Side-chain swaps in a nanobody against a PemK-like protein

The target is a PemK-like protein from Actinomycetes: MSTAEPLAQGSIVWVEFDSRQEQGGRRPAVIVAGDDYLEVVNTRLIVVPVTSVDRGWPSRVEVTGGDLGQPSWAMTEQIRTVSRSRVVDRAGSVDAVTLRQIRTWVRDFLDRAIR

The starting nanobody, numbered sequentially along its chain: EVQLQASGGGLVQAGGSLRLSCAASGRTSSIRLMAWFRQAPGKEREFVTAISRNGVWTSYTDSVKGRFTISRDNAKNTVYLEMNSLKPEDTAVYYCATTNSFPVSVSELEGTVDYWGQGTQVTVSS

Modelled complex:
């Protein structure tokens, strides 16, 4: 017996990002939306995209956990929504350390106001 | 309108240790990164290490990896630099710095610094 695991905060999904040219394509992303959002909003996900390029940026969290197969970084400064219809695959979930780090950066971006 | 007070410098023998402190006051809620730079006599100022305000990200220049550790005390708005296994080439004035800007790569960090401390002298004798 097998069941599909529901999408959750920290799930890694492969997303087909829109492009008019070949420069778009599939990229991994980490779901940052919480369970209440995921239950209520059935057409969208809130994600941070993942890159395999290490540029050393402070907001780029190294991904541990999941099944990406190569060193990867979550680009927490590039939070976005995507249609669930663009999810083409799954790659497990980030581990708890990675999720906490991603959430910390995202909260900092959302919570701090310019005074 | 951030003031930075660096302390803890001094004279030590090679192989010794020092702990630098940098206390921030004023509009500290705007700080995104805290960093240490150093300038040896006759040389350009160079990046040593940085830590994000939230503590998640740190970076070190190659020559200090494994010997220096940056940390912060969130309650005191203070960053520390533990320097171990000191070498004569670590001799420099050490400056703490903060930036309000984000995101910043290490290579761009110096140009984005918003506030500099006065510096504290570290001298490592051979």
């Amino acid at each position: 017996m097998s069941t599909a695991e529901p999408l959750a905060q920290g799930s890694i999904v492969w997303v087909e990002f829109d492009s008019r040219q070949e420069q778009g394509g599939r990229r991994p992303a980490v779901i940052v939306a919480g369970d209440d959002y995921l239950e209520v909003v059935n057409t969208r996900l809130i994600v941070v995209p993942v890159t395999s390029v290490d540029r050393g940026w402070p907001s780029r969290v190294e991904v541990t956990g999941g099944d990406l197969g190569q060193p990867s970084w979550a680009m927490t400064e590039q939070i976005r929504t995507v249609s669930r219809s663009r999810v083409v695959d799954r790659a497990g979930s980030v581990d708890a350390v990675t999720l906490r780090q991603i959430r910390t950066w995202v909260r900092d971006f959302l919570d701090r106001a310019i005074r | 309108e951030v003031q930075l007070q660096a302390s803890g410098g001094g004279l030590v023998q090679a192989g010794g240790s020092l702990r630098l402190s940098c206390a921030a006051s004023g509009r500290t809620s705007s700080i995104r990164l805290m960093a240490w730079f150093r300038q040896a006599p006759g040389k350009e100022r160079e990046f040593v290490t940085a830590i994000s305000r939230n503590g998640v990200w740190t970076s070190y220049t190659d020559s200090v990896k494994g010997r220096f550790t940056i940390s912060r005390d969130n309650a005191k708005n203070t960053v520390y630099l533990e320097m171990n296994s000191l070498k004569p080439e670590d001799t420099a004035v050490y400056y703490c710095a903060t930036t309000n800007s984000f995101p910043v790569s290490v290579s761009e960090l110096e140009g984005t610094v918003d506030y500099w401390g006065q510096g504290t002298q570290v001298t490592v004798s051979s």

All structures and outcomes here come from computer prediction, with nothing measured at the bench.

Round 1. W57M/F102Q changes two binder aromatics: W57 in CDR2 rests on target P58, and F102 in CDR3 lies against target P58, W105 and F109. The variant's affinity is estimated to be lower than that of the parent sequence, which stays. It has no reliable modelled placement. Rings suit a proline and aromatic patch, so losing both plausibly costs packing, though either swap could be responsible.

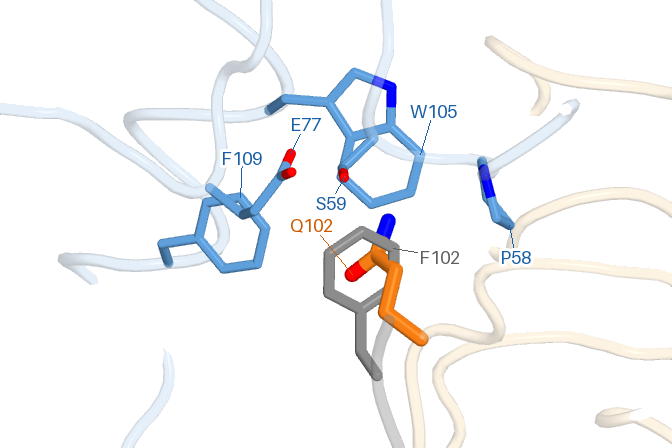
F102Q, overlaid on the parent's pose, near target P58, W105 and F109, with the old side chain gray, the new one orange and target residues blue. In every panel, a dashed line is a polar contact in that particular model; only those that persist from model to model count as bonds in the text.

Round 2. S52Y/V56F enlarges two CDR2 residues. Binder S52 touches target W105, and V56 sits against target Q101, T104 and W105. Placed in the parent sequence, the pair shifts predicted binding unfavorably and is dropped. The binding geometry becomes uncertain. Both original side chains already reach the target helix, so there may be no room for two added rings.

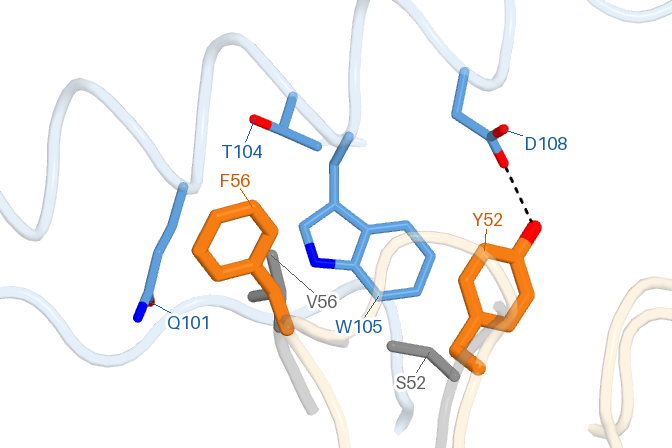
S52Y and V56F beside target Q101, T104, W105 and D108.

Round 3. N54R/S105R adds two arginines. Binder N54 in CDR2 contacts target T104 and W105 and hydrogen bonds to D108, while binder S105 in CDR3 has no steady partner. On this prediction, the swaps would make binding weaker, so neither is kept. No dependable pose emerges. Arginine could in principle pair with D108, but its length and charge may fit poorly on a helix that also carries arginines.

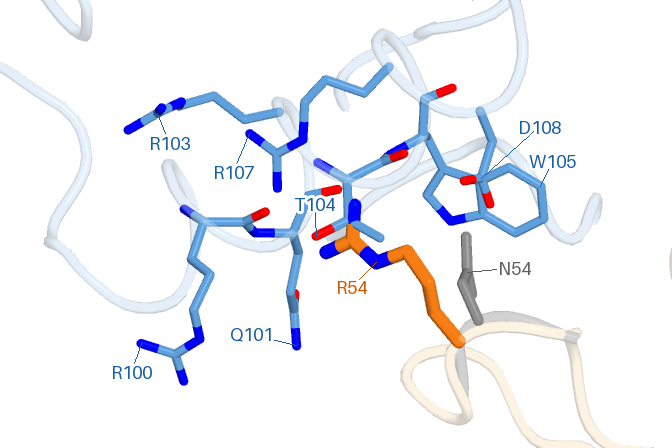
N54R, superimposed on the parent's pose, near target T104, W105, R107 and D108.

Round 4. I31W/S105F puts aromatics at the binder's margins, where I31 in CDR1 only grazes target R112 and S105 has no stable contact. The computed result for binding is a loss relative to the parent sequence, which is retained. The variant cannot be placed with confidence, and the sparse original contacts do not explain why.

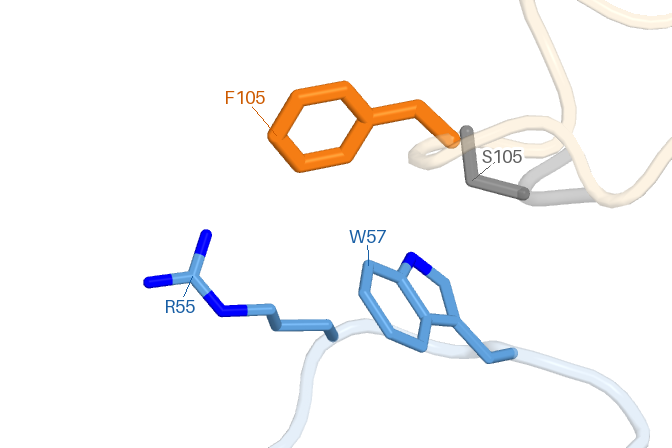
S105F near target R55 and W57.

Round 5. S30N/P103M alters binder S30 in CDR1, which brushes target R112, and P103 in CDR3, which has no consistent contact. The pair is expected to improve binding greatly, and the variant becomes the parent sequence. N30 now lies against target I114, and M103 against the target's W57. Methionine's flexible, nonpolar chain probably reaches an indole surface that proline cannot, but both loops gain contact and share the credit.

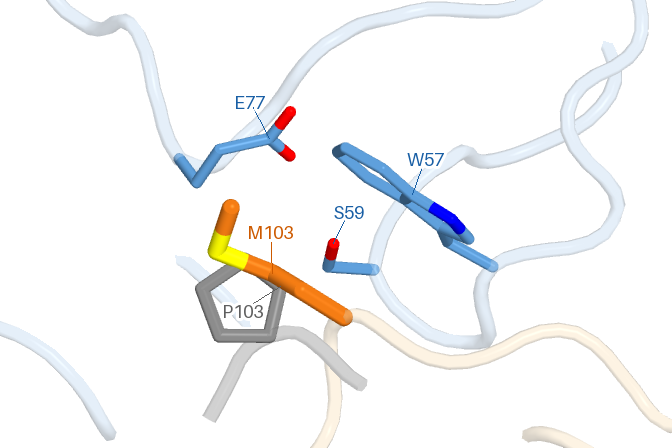
P103M with target W57, S59 and E77.

Round 6. S29V/W57I replaces binder S29, in light contact with target R112 and I114, and binder W57, still resting on target P58. Once these swaps are introduced, the nanobody is predicted to be a much weaker binder, and they are discarded. No trustworthy complex results. Isoleucine is hydrophobic but has no flat face to lay against a proline, a possible cause alongside the lost hydroxyl at 29.

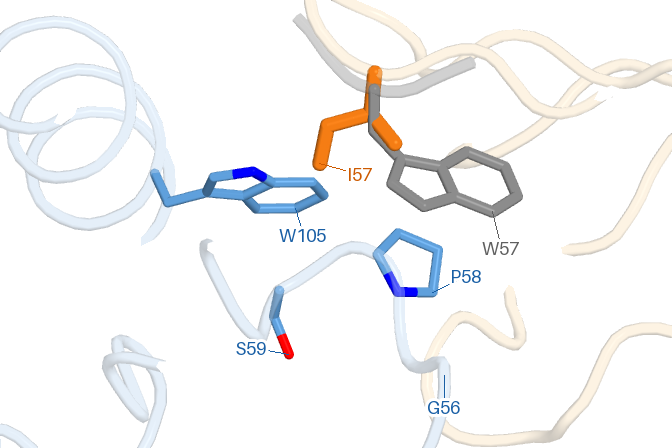
W57I, laid over the parent's pose, near target G56, P58 and W105.

Round 7. R32A/M103P trims binder R32 in CDR1, which just reaches target I114, and restores proline in place of M103, which leans on the target's W57. This variant's affinity is estimated to be far lower than that of the parent sequence, so the parent stands. Its pose is unresolved. Since N30 is still present, the result fits an important role for M103, although shortening R32 could also contribute.

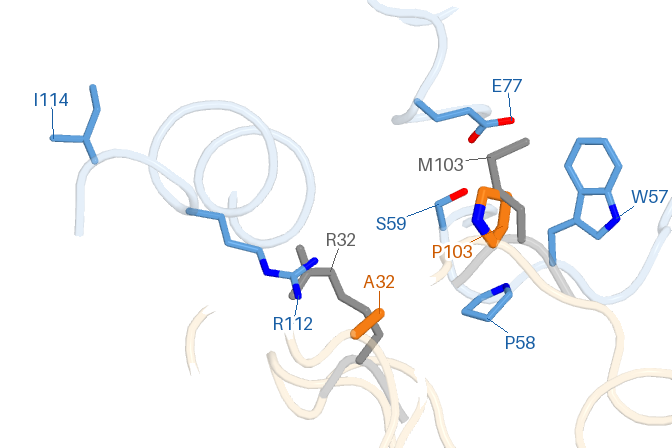
M103P and R32A with target W57, E77, R112 and I114.

Round 8. R27Y/W57G changes binder R27 in CDR1, which skims target R115, and strips away the binder tryptophan that covers target P58. In the parent sequence, these swaps shift predicted binding very unfavorably, and neither goes forward. The model finds no convincing arrangement. Glycine leaves nothing to cover P58 and may loosen CDR2, making it the likelier culprit, though R27Y is not tested alone.

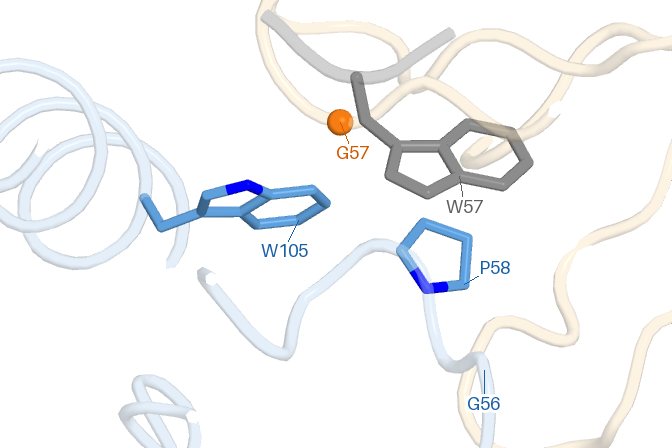
W57G near target G56, P58 and W105.

Round 9. S29T/V56S exchanges binder S29, at the fringe of target R112 and I114, and V56, which meets target Q101, T104 and W105. On this prediction, binding would be about the same, and the parent sequence is kept. T29 glances off target R115, while S56 holds only the T104 contact. Valine's extra packing seems dispensable, unless the threonine makes up for it.

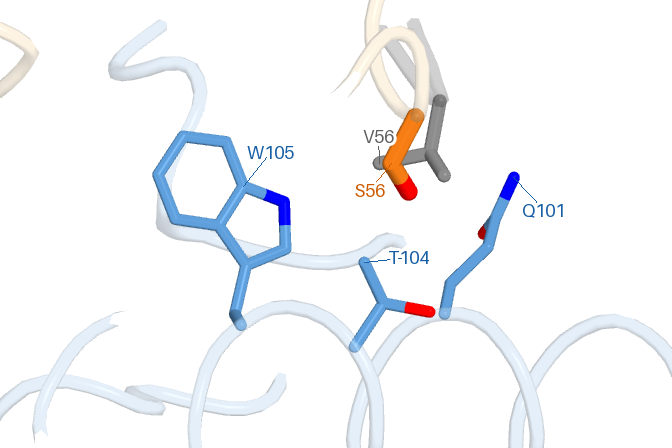
V56S beside target Q101, T104 and W105.

Round 10. L33I/W57V alters two binder residues that both press on target P58, one from CDR1 and one from CDR2. For binding, the modelled result is a large loss relative to the parent sequence, which carries on unchanged. There is no credible pose to inspect. Both replacements remain hydrophobic but branch close to the backbone, suggesting that shape and reach matter around P58.

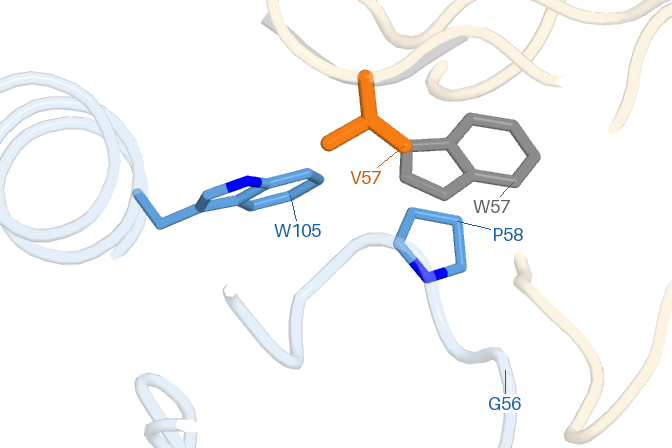
W57V, overlaid on the parent's pose, near target G56, P58 and W105.

Round 11. R32I/F102P replaces binder R32, in marginal contact with target I114, and F102, which in this parent lies against target S59, W105 and F109. The pair is expected to improve binding and is adopted into the parent sequence. I32 settles against target W105 and R112. P102 keeps the phenylalanine's partners and adds hydrogen bonding to S59, including a backbone-to-backbone bond, while binder M103 gains contact with target E77. Proline may hold CDR3 in a shape suited to that pairing, and isoleucine offers nonpolar surface without a positive charge near R112. Their separate contributions are unknown.

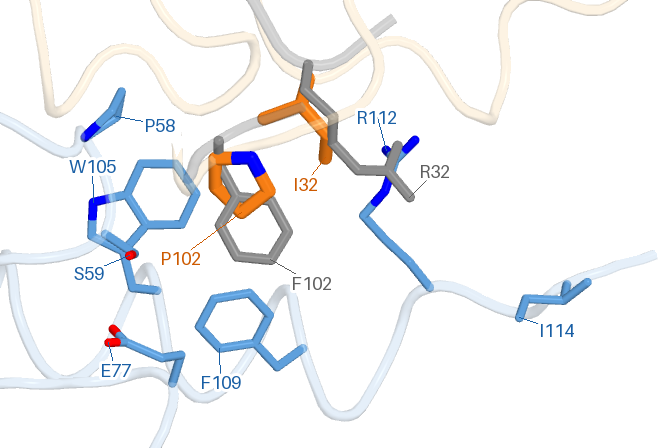
F102P and R32I with target S59, E77, W105, F109 and R112.

Round 12. L33E/S105K introduces charges at binder L33, which sits on target P58, and binder S105, now lightly touching target R55, G56 and W57. With both in place, the nanobody is predicted to bind much more weakly, so the parent sequence stays. Its placement becomes unreliable. Burying a carboxylate against proline would be costly, and the lysine may be repelled by target R55.

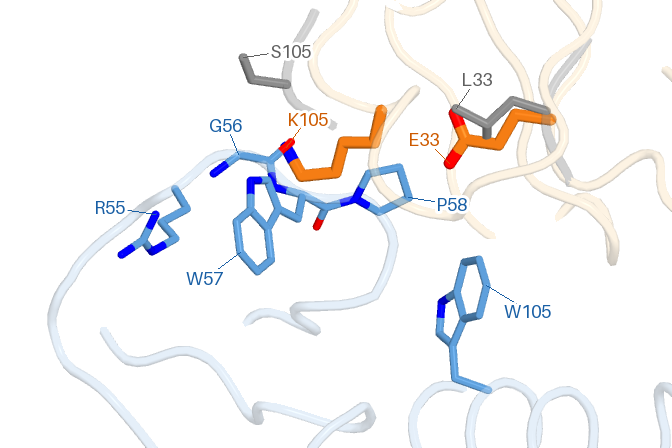
L33E and S105K, superimposed on the parent's pose, near target R55, W57 and P58.

Round 13. R53S/S101T changes binder R53 in CDR2, whose positive charge sits close to target R112, and S101 in CDR3, which has no steady target contact. The variant's affinity is estimated to be higher than that of the parent sequence, and it takes over as parent. S53 makes only faint contact with R112, and T101 still has no regular partner. Relief of charge repulsion is the simplest reading, though threonine could help by shaping the loop.

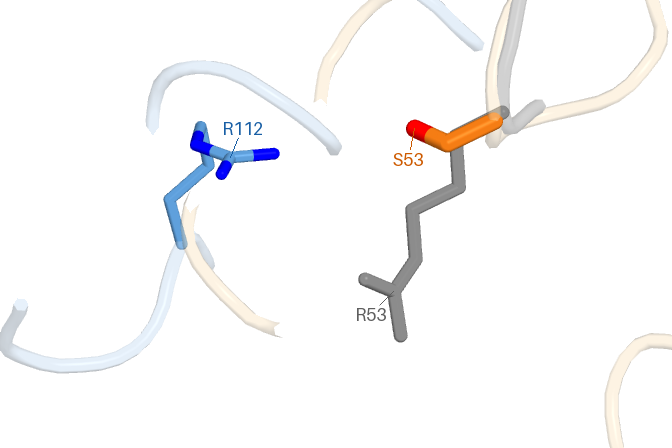
R53S next to target R112.

Round 14. S53N/N54K swaps binder S53, at the edge of target R112, and N54, which rests against target T104 and W105. Placed in the parent sequence, the pair shifts computed binding sharply for the worse and is not kept. No well-defined complex is found. As in round 3, a long cation at 54 may be a poor substitute for compact asparagine, even with target D108 nearby, but both times another swap comes with it.

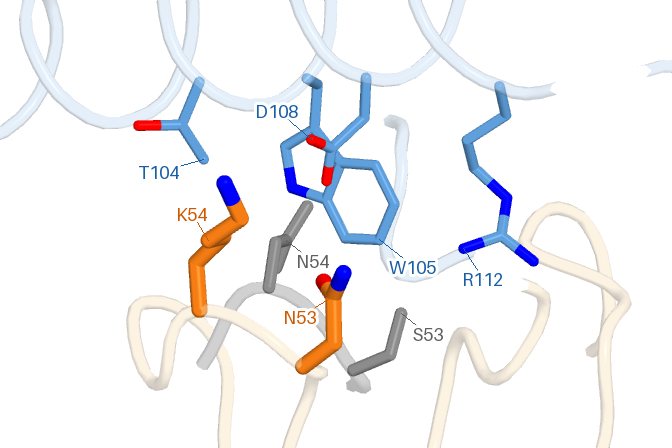
S53N and N54K near target T104, W105, D108 and R112.

Round 15. I32W/M103V enlarges binder I32, which contacts target W105 and R112, and shortens M103, which contacts target W57 and E77. On this prediction, binding would be essentially no different, so the parent sequence remains. W32 extends its contacts to target D108 and F109. V103 still meets the target's W57 but loses E77, and binder P102 loses its backbone-to-backbone bond with target S59. A gain in CDR1 may be cancelling a loss in CDR3.

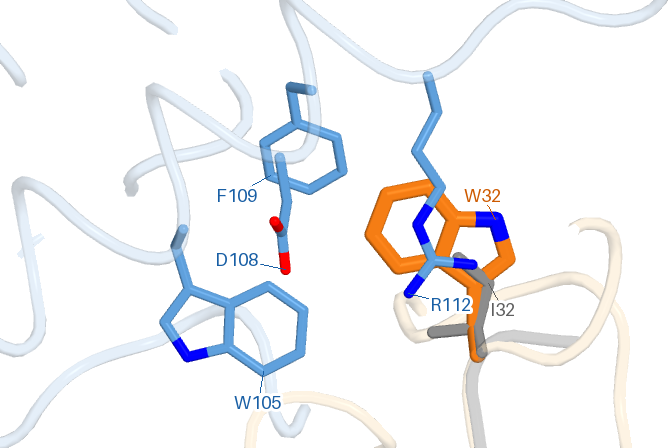
I32W against target W105, D108, F109 and R112.

The best design overall comes from round 13 and carries S30N/R32I/R53S/S101T/F102P/P103M. It is predicted to bind far better than the starting nanobody, with moderate confidence in the modelled interface.

Its sequence is: EVQLQASGGGLVQAGGSLRLSCAASGRTSNIILMAWFRQAPGKEREFVTAISSNGVWTSYTDSVKGRFTISRDNAKNTVYLEMNSLKPEDTAVYYCATTNTPMVSVSELEGTVDYWGQGTQVTVSS

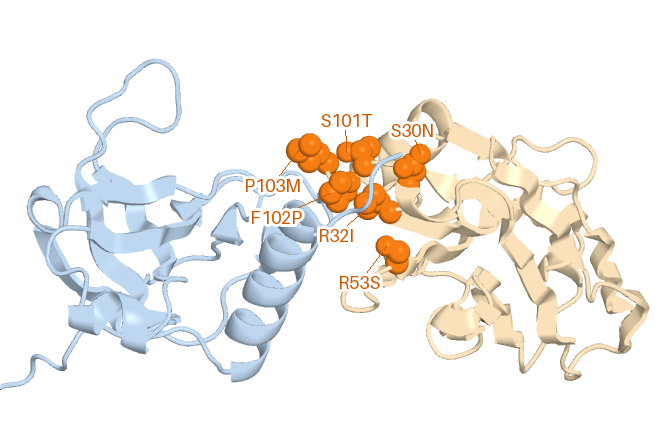
The whole final complex, with the target pale blue, the binder pale orange and side chains that differ from the start as orange spheres.

The predictions favor a binder that covers both the target helix around W105 and F109 and the target loop from W57 to S59. On the loop side, they favor binder L33 and W57 over target P58, since every pair that replaces either fares worse. In CDR3, they favor proline at 102, touching target W105 and F109 and pairing with the S59 backbone, and a nonpolar side chain at 103 against the target's W57, with methionine also reaching E77.

Along the helix, the preference is for compact residues at binder 52, 54 and 56 and a hydrophobic one at 32. Near target R112, the favored design has a small neutral residue at 53 and backbone hydrogen bonds from binder S29 and N30. The predictions argue against positive charge beside R112, long cations at 54, charge at 33, added rings at 52 and 56 together, and bulky or basic residues at binder 105. Because every swap comes in a pair, each of these single-position preferences remains an inference.